# Mutating a minibinder against a bacterial ABM domain-containing protein

The target is a bacterial ABM domain-containing protein.

Target sequence: MKKIFHLQVENKNSDRLVDAIKHEIRKYIKRERAKKTPEGFHFWEFECRFGETSENAEAVHQADLSEEIDKAHSAKWSECYVEIIAVPAKKPATPAKVVEEKK

Starting binder: QSLRGRIADFLEEKMMYKPEELRTLRNGEGEEEFRFYLWLFQRYLRFRAERAARAAGISPAALQQ

Structure prediction before any mutation:
């Protein structure tokens, strides 16, 4: 997904616009995650970028995307750019706990 | 709340997993699946800790001490 969302539209509640954006993103990610991964891969990761424009968008962790949209809404942005790219990934051979190198 | 419950809530709310994808995690089944989801959660927490450290001017190496 590479899309510009409008956060302010005449005669529309901006809170409902934000909820609709989050719903569309959730629907997109659920659909992409359900797709079969390529041979040798195990799950889908989502590399996300977020900003006011496509040119100034910065990398953001998928789990923080909802918070970034809320920040843009609070800052009264008229629009935002959302980029979500499904990337095939491999599970670690041994899912690691925290290593005991803490001092 | 259990650790499985906390991880399942994170995956559902923040990573947008479907409730049916998390059923075995919440039910206490699927040990290999649980370890994978725990790894995802820990990876996110590490990402946040590193980001917070950079904002505070702390070297990432210092977080491991």
């Amino acid at each position: 997904m590479k899309k510009i969302f409008h956060l302010q539209v005449e005669n529309k509640n901006s809170d409902r616009l934000v909820d609709a954006i989050k719903h569309e993103i959730r629907k997109y990610i659920k659909r992409e995650r359900a797709k079969k991964t390529p041979e040798g891969f195990h799950f889908w990761e989502f590399e996300c970028r977020f900003g006011e424009t496509s040119e100034n968008a910065e990398a953001v962790h998928q789990a923080d995307l909802s918070e970034e949209i809320d920040k843009a809404h609070s800052a009264k942005w008229s629009e935002c750019y959302v980029e979500i790219i499904a990337v095939p990934a491999k599970k670690p051979a041994t899912p690691a706990k925290v290593v005991e190198e803490k001092k | 709340q259990s650790l499985r419950g906390r991880i399942a809530d994170f995956l559902e709310e923040k990573m947008m997993y479907k409730p049916e994808e998390l059923r075995t995690l919440r039910n206490g089944e699927g040990e290999e699946e649980f370890r994978f989801y725990l790894w995802l959660f820990q990876r996110y927490l590490r990402f946040r800790a590193e980001r917070a450290a950079r904002a505070a001017g702390i070297s990432p190496a210092a977080l491991q001490q």

All structures and binding outcomes here are computed, and none has been tested experimentally.

## Design 1

Met15Leu and Phe47Leu together are predicted to weaken binding. In the starting binder, Met15 in the first helix and Phe47 in the third both rest against target His61. Leu15 keeps the other contacts but loses this one, and Leu47 only grazes it, suggesting that leucine lacks the reach. The starting sequence remains the working design.

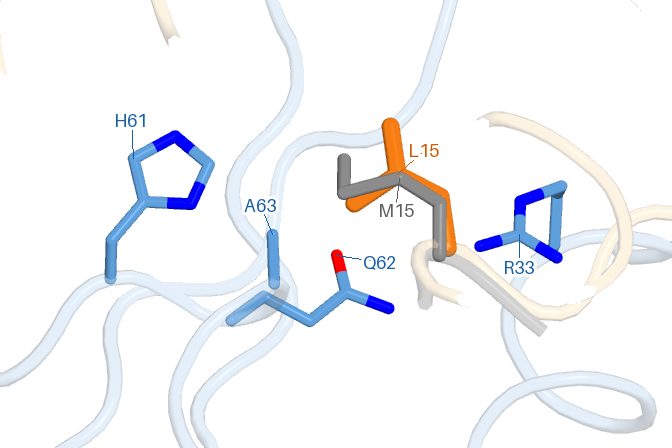
Met15Leu near target Arg33, His61, Gln62 and Ala63, with the old side chain gray, the new one orange and target residues blue. Dashes in these pictures mark polar contacts in a single prediction; the text counts only contacts that most of the models share.

## Design 2

Glu13Asn, Lys18Asp, Ile58Leu and Ser59Asn leave predicted binding about the same. In the loop after the first helix, Asp18 forms a salt bridge with target Lys30. Binder position 13 loses its backbone hydrogen bond to target Arg26, while binder Tyr17 gains one. Positions 58 and 59 make no lasting contact. Nothing is carried forward.

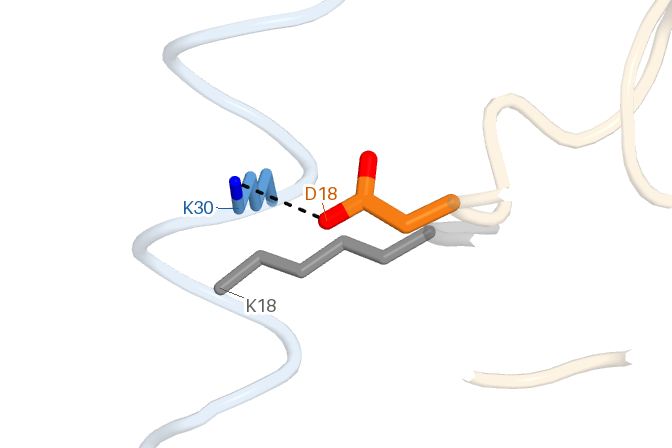
Lys18Asp beside target Lys30.

## Design 3

With Glu12Tyr, Met15Val, Phe47Ser and Gln65Met, the binder is predicted to bind more weakly. Tyr12 adds packing against target Arg26, but Val15 loses target His61 and the backbone hydrogen bonds to target Arg33 and Gln62. Ser47 hardly reaches His61, Met65 stays clear, and the binder shifts. Uncovering the histidine again looks costly, and the working design stands.

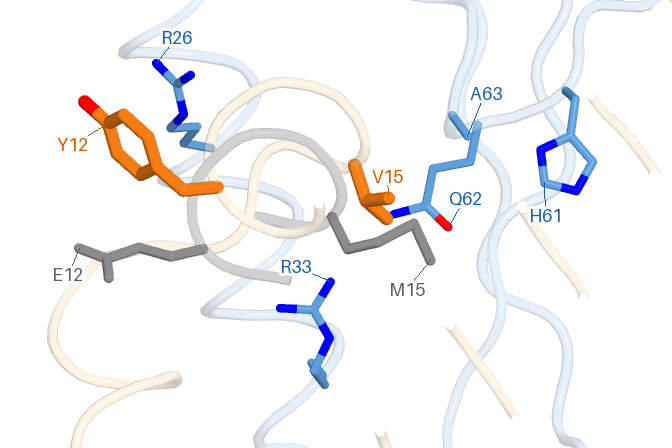
Met15Val and Glu12Tyr with target Arg26, Arg33, His61, Gln62 and Ala63.

## Design 4

Glu13Leu, Phe36Trp, Leu40Arg and Gln42Lys are expected to hurt badly. Phe36, in the binder's third helix, lies against target Phe43, Lys91 and Pro92; tryptophan loses the proline. Arg40 still meets Phe43 but brings a charge to a hydrophobic contact. Leu13 lets go of target Arg26, and position 42 stays peripheral. Any of these losses could contribute, and the set is dropped.

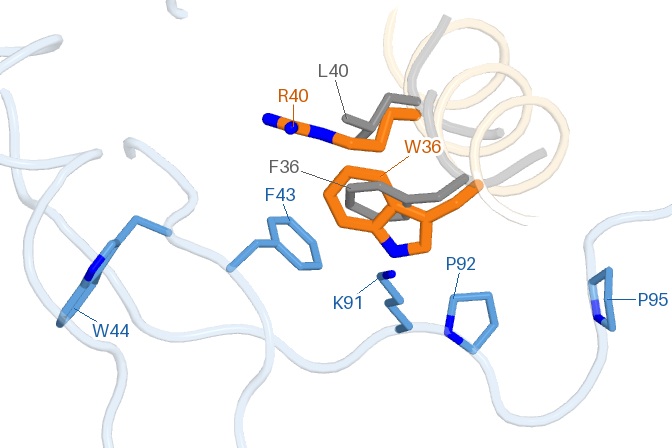
Phe36Trp and Leu40Arg near target Phe43, Lys91 and Pro92.

## Design 5

Phe10Leu with Phe36Leu is predicted to bind much more weakly, and is discarded. The binder can no longer be placed reliably, so its new contacts are unknown. Phe10 normally touches target Ala63, and Phe36 the patch around target Phe43. Leucine is hydrophobic too, so the size or flat face of at least one ring probably matters.

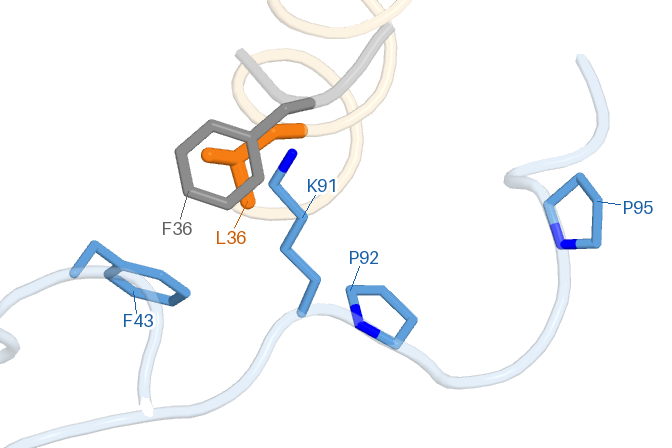
Phe36Leu with target Phe43, Lys91, Pro92 and Pro95.

## Design 6

Tyr17Gln, Arg35Trp, Phe36Glu and Gln64Tyr bring a large predicted loss, with no dependable placement. The mutations replace binder Tyr17 against target Arg33, Arg35 against target Pro95, and the marginal Gln64. I would first suspect Glu36, a carboxylate where an aromatic ring met a largely nonpolar surface, though it is not tested alone. None is kept.

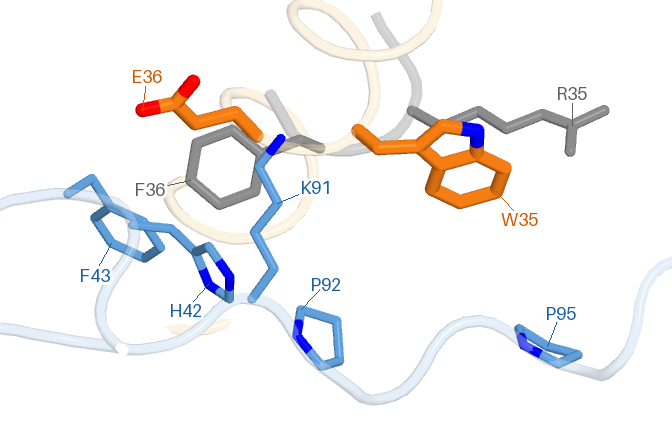
Phe36Glu and Arg35Trp near target Phe43, Lys91, Pro92 and Pro95.

## Design 7

Met16Trp and Tyr44Asn are expected to hurt considerably. In the binder's loop, Trp16 retains methionine's contacts with target Arg26, Ile29 and Arg33 and adds Ile25. In the third helix, Tyr44 spans target His61, Ala63 and Asp64 and hydrogen-bonds to the aspartate, whereas Asn44 engages only His61. That shrunken footprint is a plausible cause, although tryptophan's bulk may contribute. The working design is unchanged.

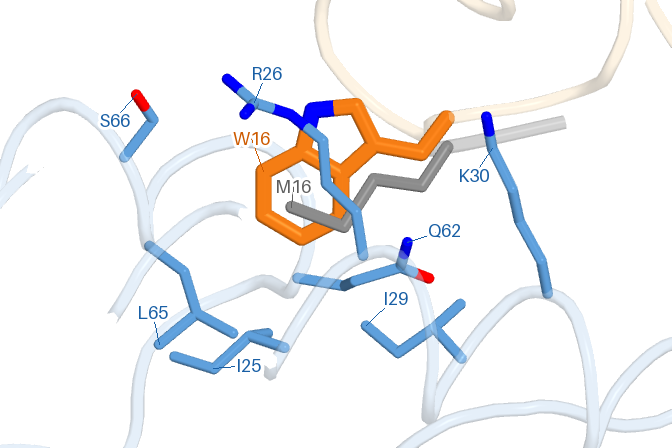
Met16Trp among target Ile25, Arg26, Ile29 and Lys30.

## Design 8

Trp39Glu plus Leu40Tyr weakens predicted binding sharply, leaving the binder's position uncertain. Binder Trp39 normally covers target Pro92, and Leu40 meets target Phe43. Glutamate cannot offer proline a ring to stack against, and tyrosine may crowd the neighboring site. Both are set aside.

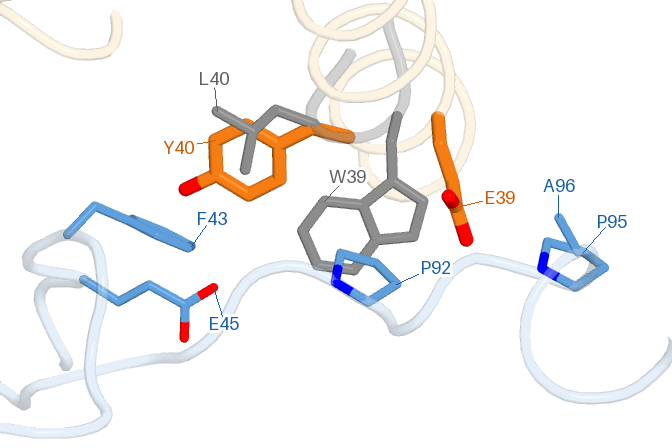
Trp39Glu and Leu40Tyr near target Phe43, Glu45 and Pro92.

## Design 9

For Glu12Gln and Phe36Asp, the prediction is much weaker binding, again without a trustworthy model of the complex. Binder Glu12 holds target Arg26 through a backbone hydrogen bond, which glutamine could in principle retain. Replacing the ring beside target Phe43 with a short acid seems the likelier problem. Neither mutation is retained.

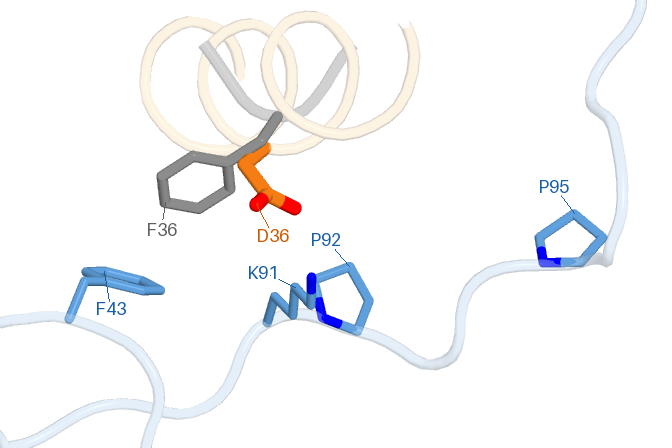
Phe36Asp with target Phe43, Lys91 and Pro92.

## Design 10

Glu12Met, Lys18Tyr, Trp39Ser and Leu40Lys are expected to hurt greatly. Ser39 abandons target Pro92, Lys40 trades target Phe43 for a salt bridge with Glu45, and Met12 loses its hydrogen bond to target Arg26. As the binder shifts, Tyr18 picks up Arg26 and binder Glu21 pairs with target Arg33. The new contacts apparently cannot replace the lost ones, and the set is dropped.

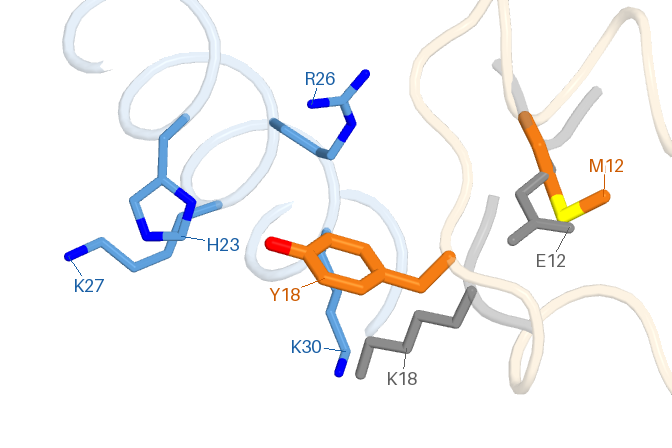
Lys18Tyr and Glu12Met near target Arg26 and Lys30.

## Design 11

Lys18Pro and Trp39Tyr make little difference to predicted binding. Pro18 still touches target Lys30, and Tyr39 still covers target Pro92. Given the glutamate and serine variants, this suggests that position 39 needs an aromatic face, which a smaller ring can supply. The working design stays as it is.

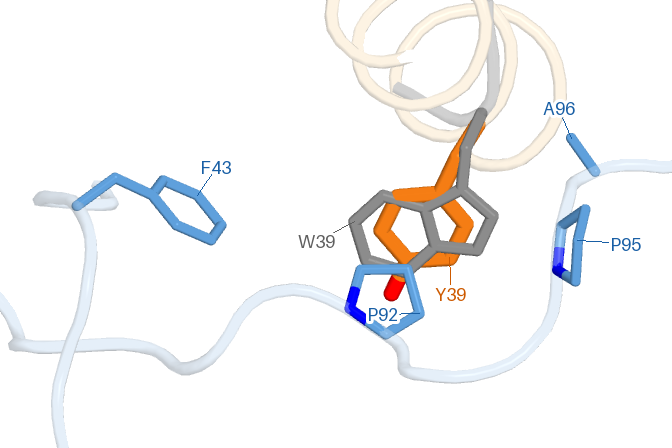
Trp39Tyr near target Phe43 and Pro92.

## Design 12

The binder carrying Glu13Gly, Phe36Tyr, Gln64Asn and Gln65Arg is predicted to bind far more weakly. Like tryptophan, Tyr36 keeps target Phe43 and Lys91 but loses Pro92, hinting at little room for even a hydroxyl. Gly13 loses target Arg26 and may loosen the first helix, while binder positions 64 and 65 make no persistent contact. All are discarded.

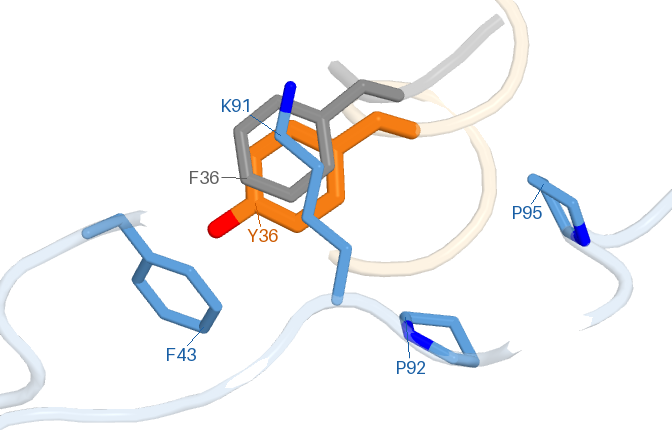
Phe36Tyr with target Phe43, Lys91 and Pro92.

## Design 13

Lys18Asp, Arg35Gln, Glu50Ala and Pro60Gly are expected neither to help nor to hurt. Asp18 again pairs with target Lys30, and again there is no net gain. Gln35 gives up target Pro95, binder Met15 slips off target His61, and positions 50 and 60 lie outside the interface. These losses are either minor or offset. Nothing is adopted.

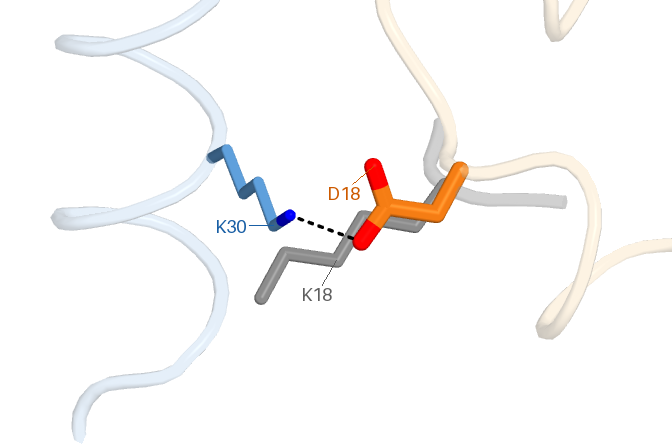
Lys18Asp and target Lys30.

## Design 14

Glu13Asn, Met16Ile, Tyr17Glu and Phe34Tyr lower the predicted affinity. Ile16 exchanges target Ile29 for Lys30, and Glu17 replaces packing against target Arg33 with a salt bridge. Asn13 loses target Arg26, while Tyr34 just brushes target Val98. Binder Arg51 also loses its salt bridge with target Asp64. No single cause stands out, and the starting sequence remains the working design.

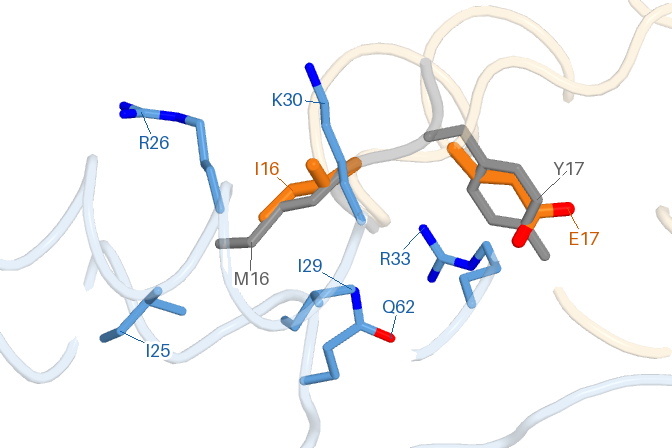
Met16Ile and Tyr17Glu near target Arg26, Ile29, Lys30 and Arg33.

## Design 15

With Met16Ala, Gln42Leu, Ala53Leu and Ser59Asp, the binder is predicted to bind more tightly. Ala16 keeps target Arg26, Ile29 and the backbone hydrogen bond to Arg33, and adds Lys30, perhaps because a small residue lets the loop sit closer. Binder Trp39 gains target Phe43 while Arg35 leaves target Pro95. The other mutated residues make no stable contact, though indirect effects are possible. All four enter the working design.

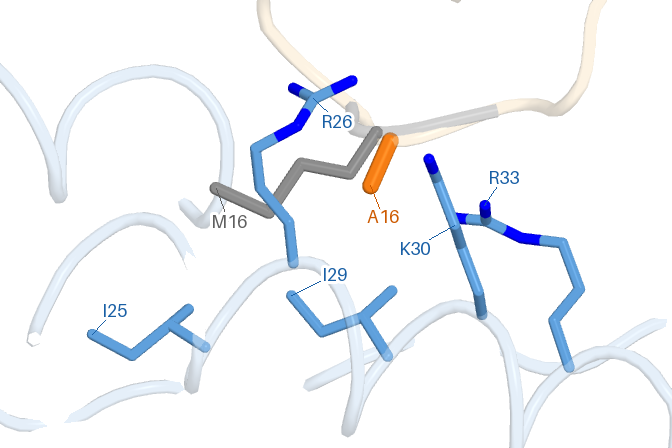
Met16Ala with target Arg26, Ile29, Lys30 and Arg33.

## Design 16

Ala16Pro and Phe47Tyr, made on this new working design, are expected to help. Pro16 preserves alanine's contacts and may stiffen the loop. Tyr47 still lies against target His61 and adds a hydrogen bond to its backbone. The predicted gain comes despite binder Met15 losing target Arg33 and Ala63, and Leu40 leaving target Phe43. Either mutation could be responsible, and both are kept.

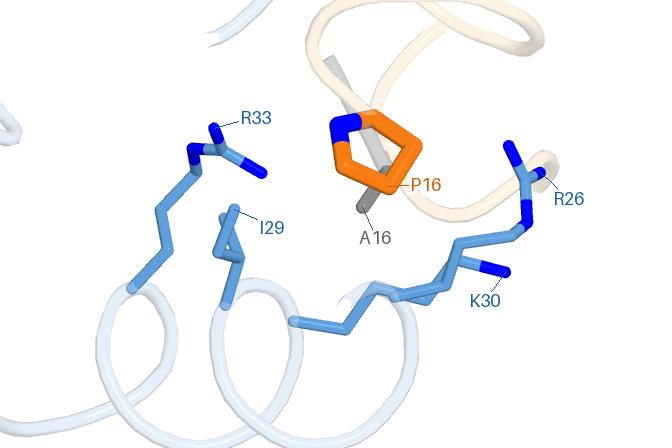
Ala16Pro with target Arg26, Ile29, Lys30 and Arg33.

## The final binder

Design 16 is the best overall, predicted to bind much more tightly than the start through a confidently modelled interface. It carries Met16Pro, Gln42Leu, Phe47Tyr, Ala53Leu and Ser59Asp.

Final sequence: QSLRGRIADFLEEKMPYKPEELRTLRNGEGEEEFRFYLWLFLRYLRYRAERALRAAGIDPAALQQ

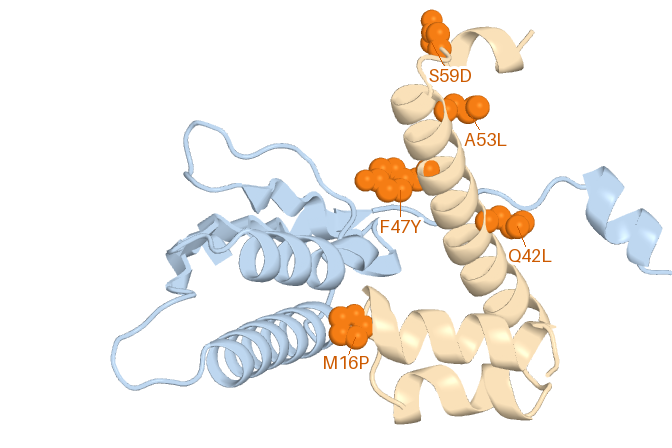
The final complex, with the target pale blue, the binder pale orange and side chains that differ from the start as orange spheres.

## What the target wants

Mutations always came in groups, so preferences at single positions are inferences. Around target Phe43, Lys91 and Pro92, the predictions favor phenylalanine at binder position 36 and an aromatic at 39. Every design that replaces Phe36 or Leu40 fares far worse, although Leu40's own contact is eventually lost.

Around target His61 to Asp64, they favor binder Phe10, Met15, Tyr44 and Tyr47, which supply broad packing and, through the tyrosines, hydrogen bonds. Against target Arg26, Ile29, Lys30 and Arg33, they favor a compact alanine or proline at 16, with binder Glu12 and Glu13 holding Arg26 through backbone hydrogen bonds. Position 18 is tolerant.

In the final model, binder Arg43 pairs with target Glu45, and Arg48 and Arg51 with the acidic patch around target Asp64 and Glu67, though these arginines were never varied. The predictions argue against shrinking the side chains over target His61, putting charges at binder positions 36, 39 or 40, and giving up packing to gain a salt bridge.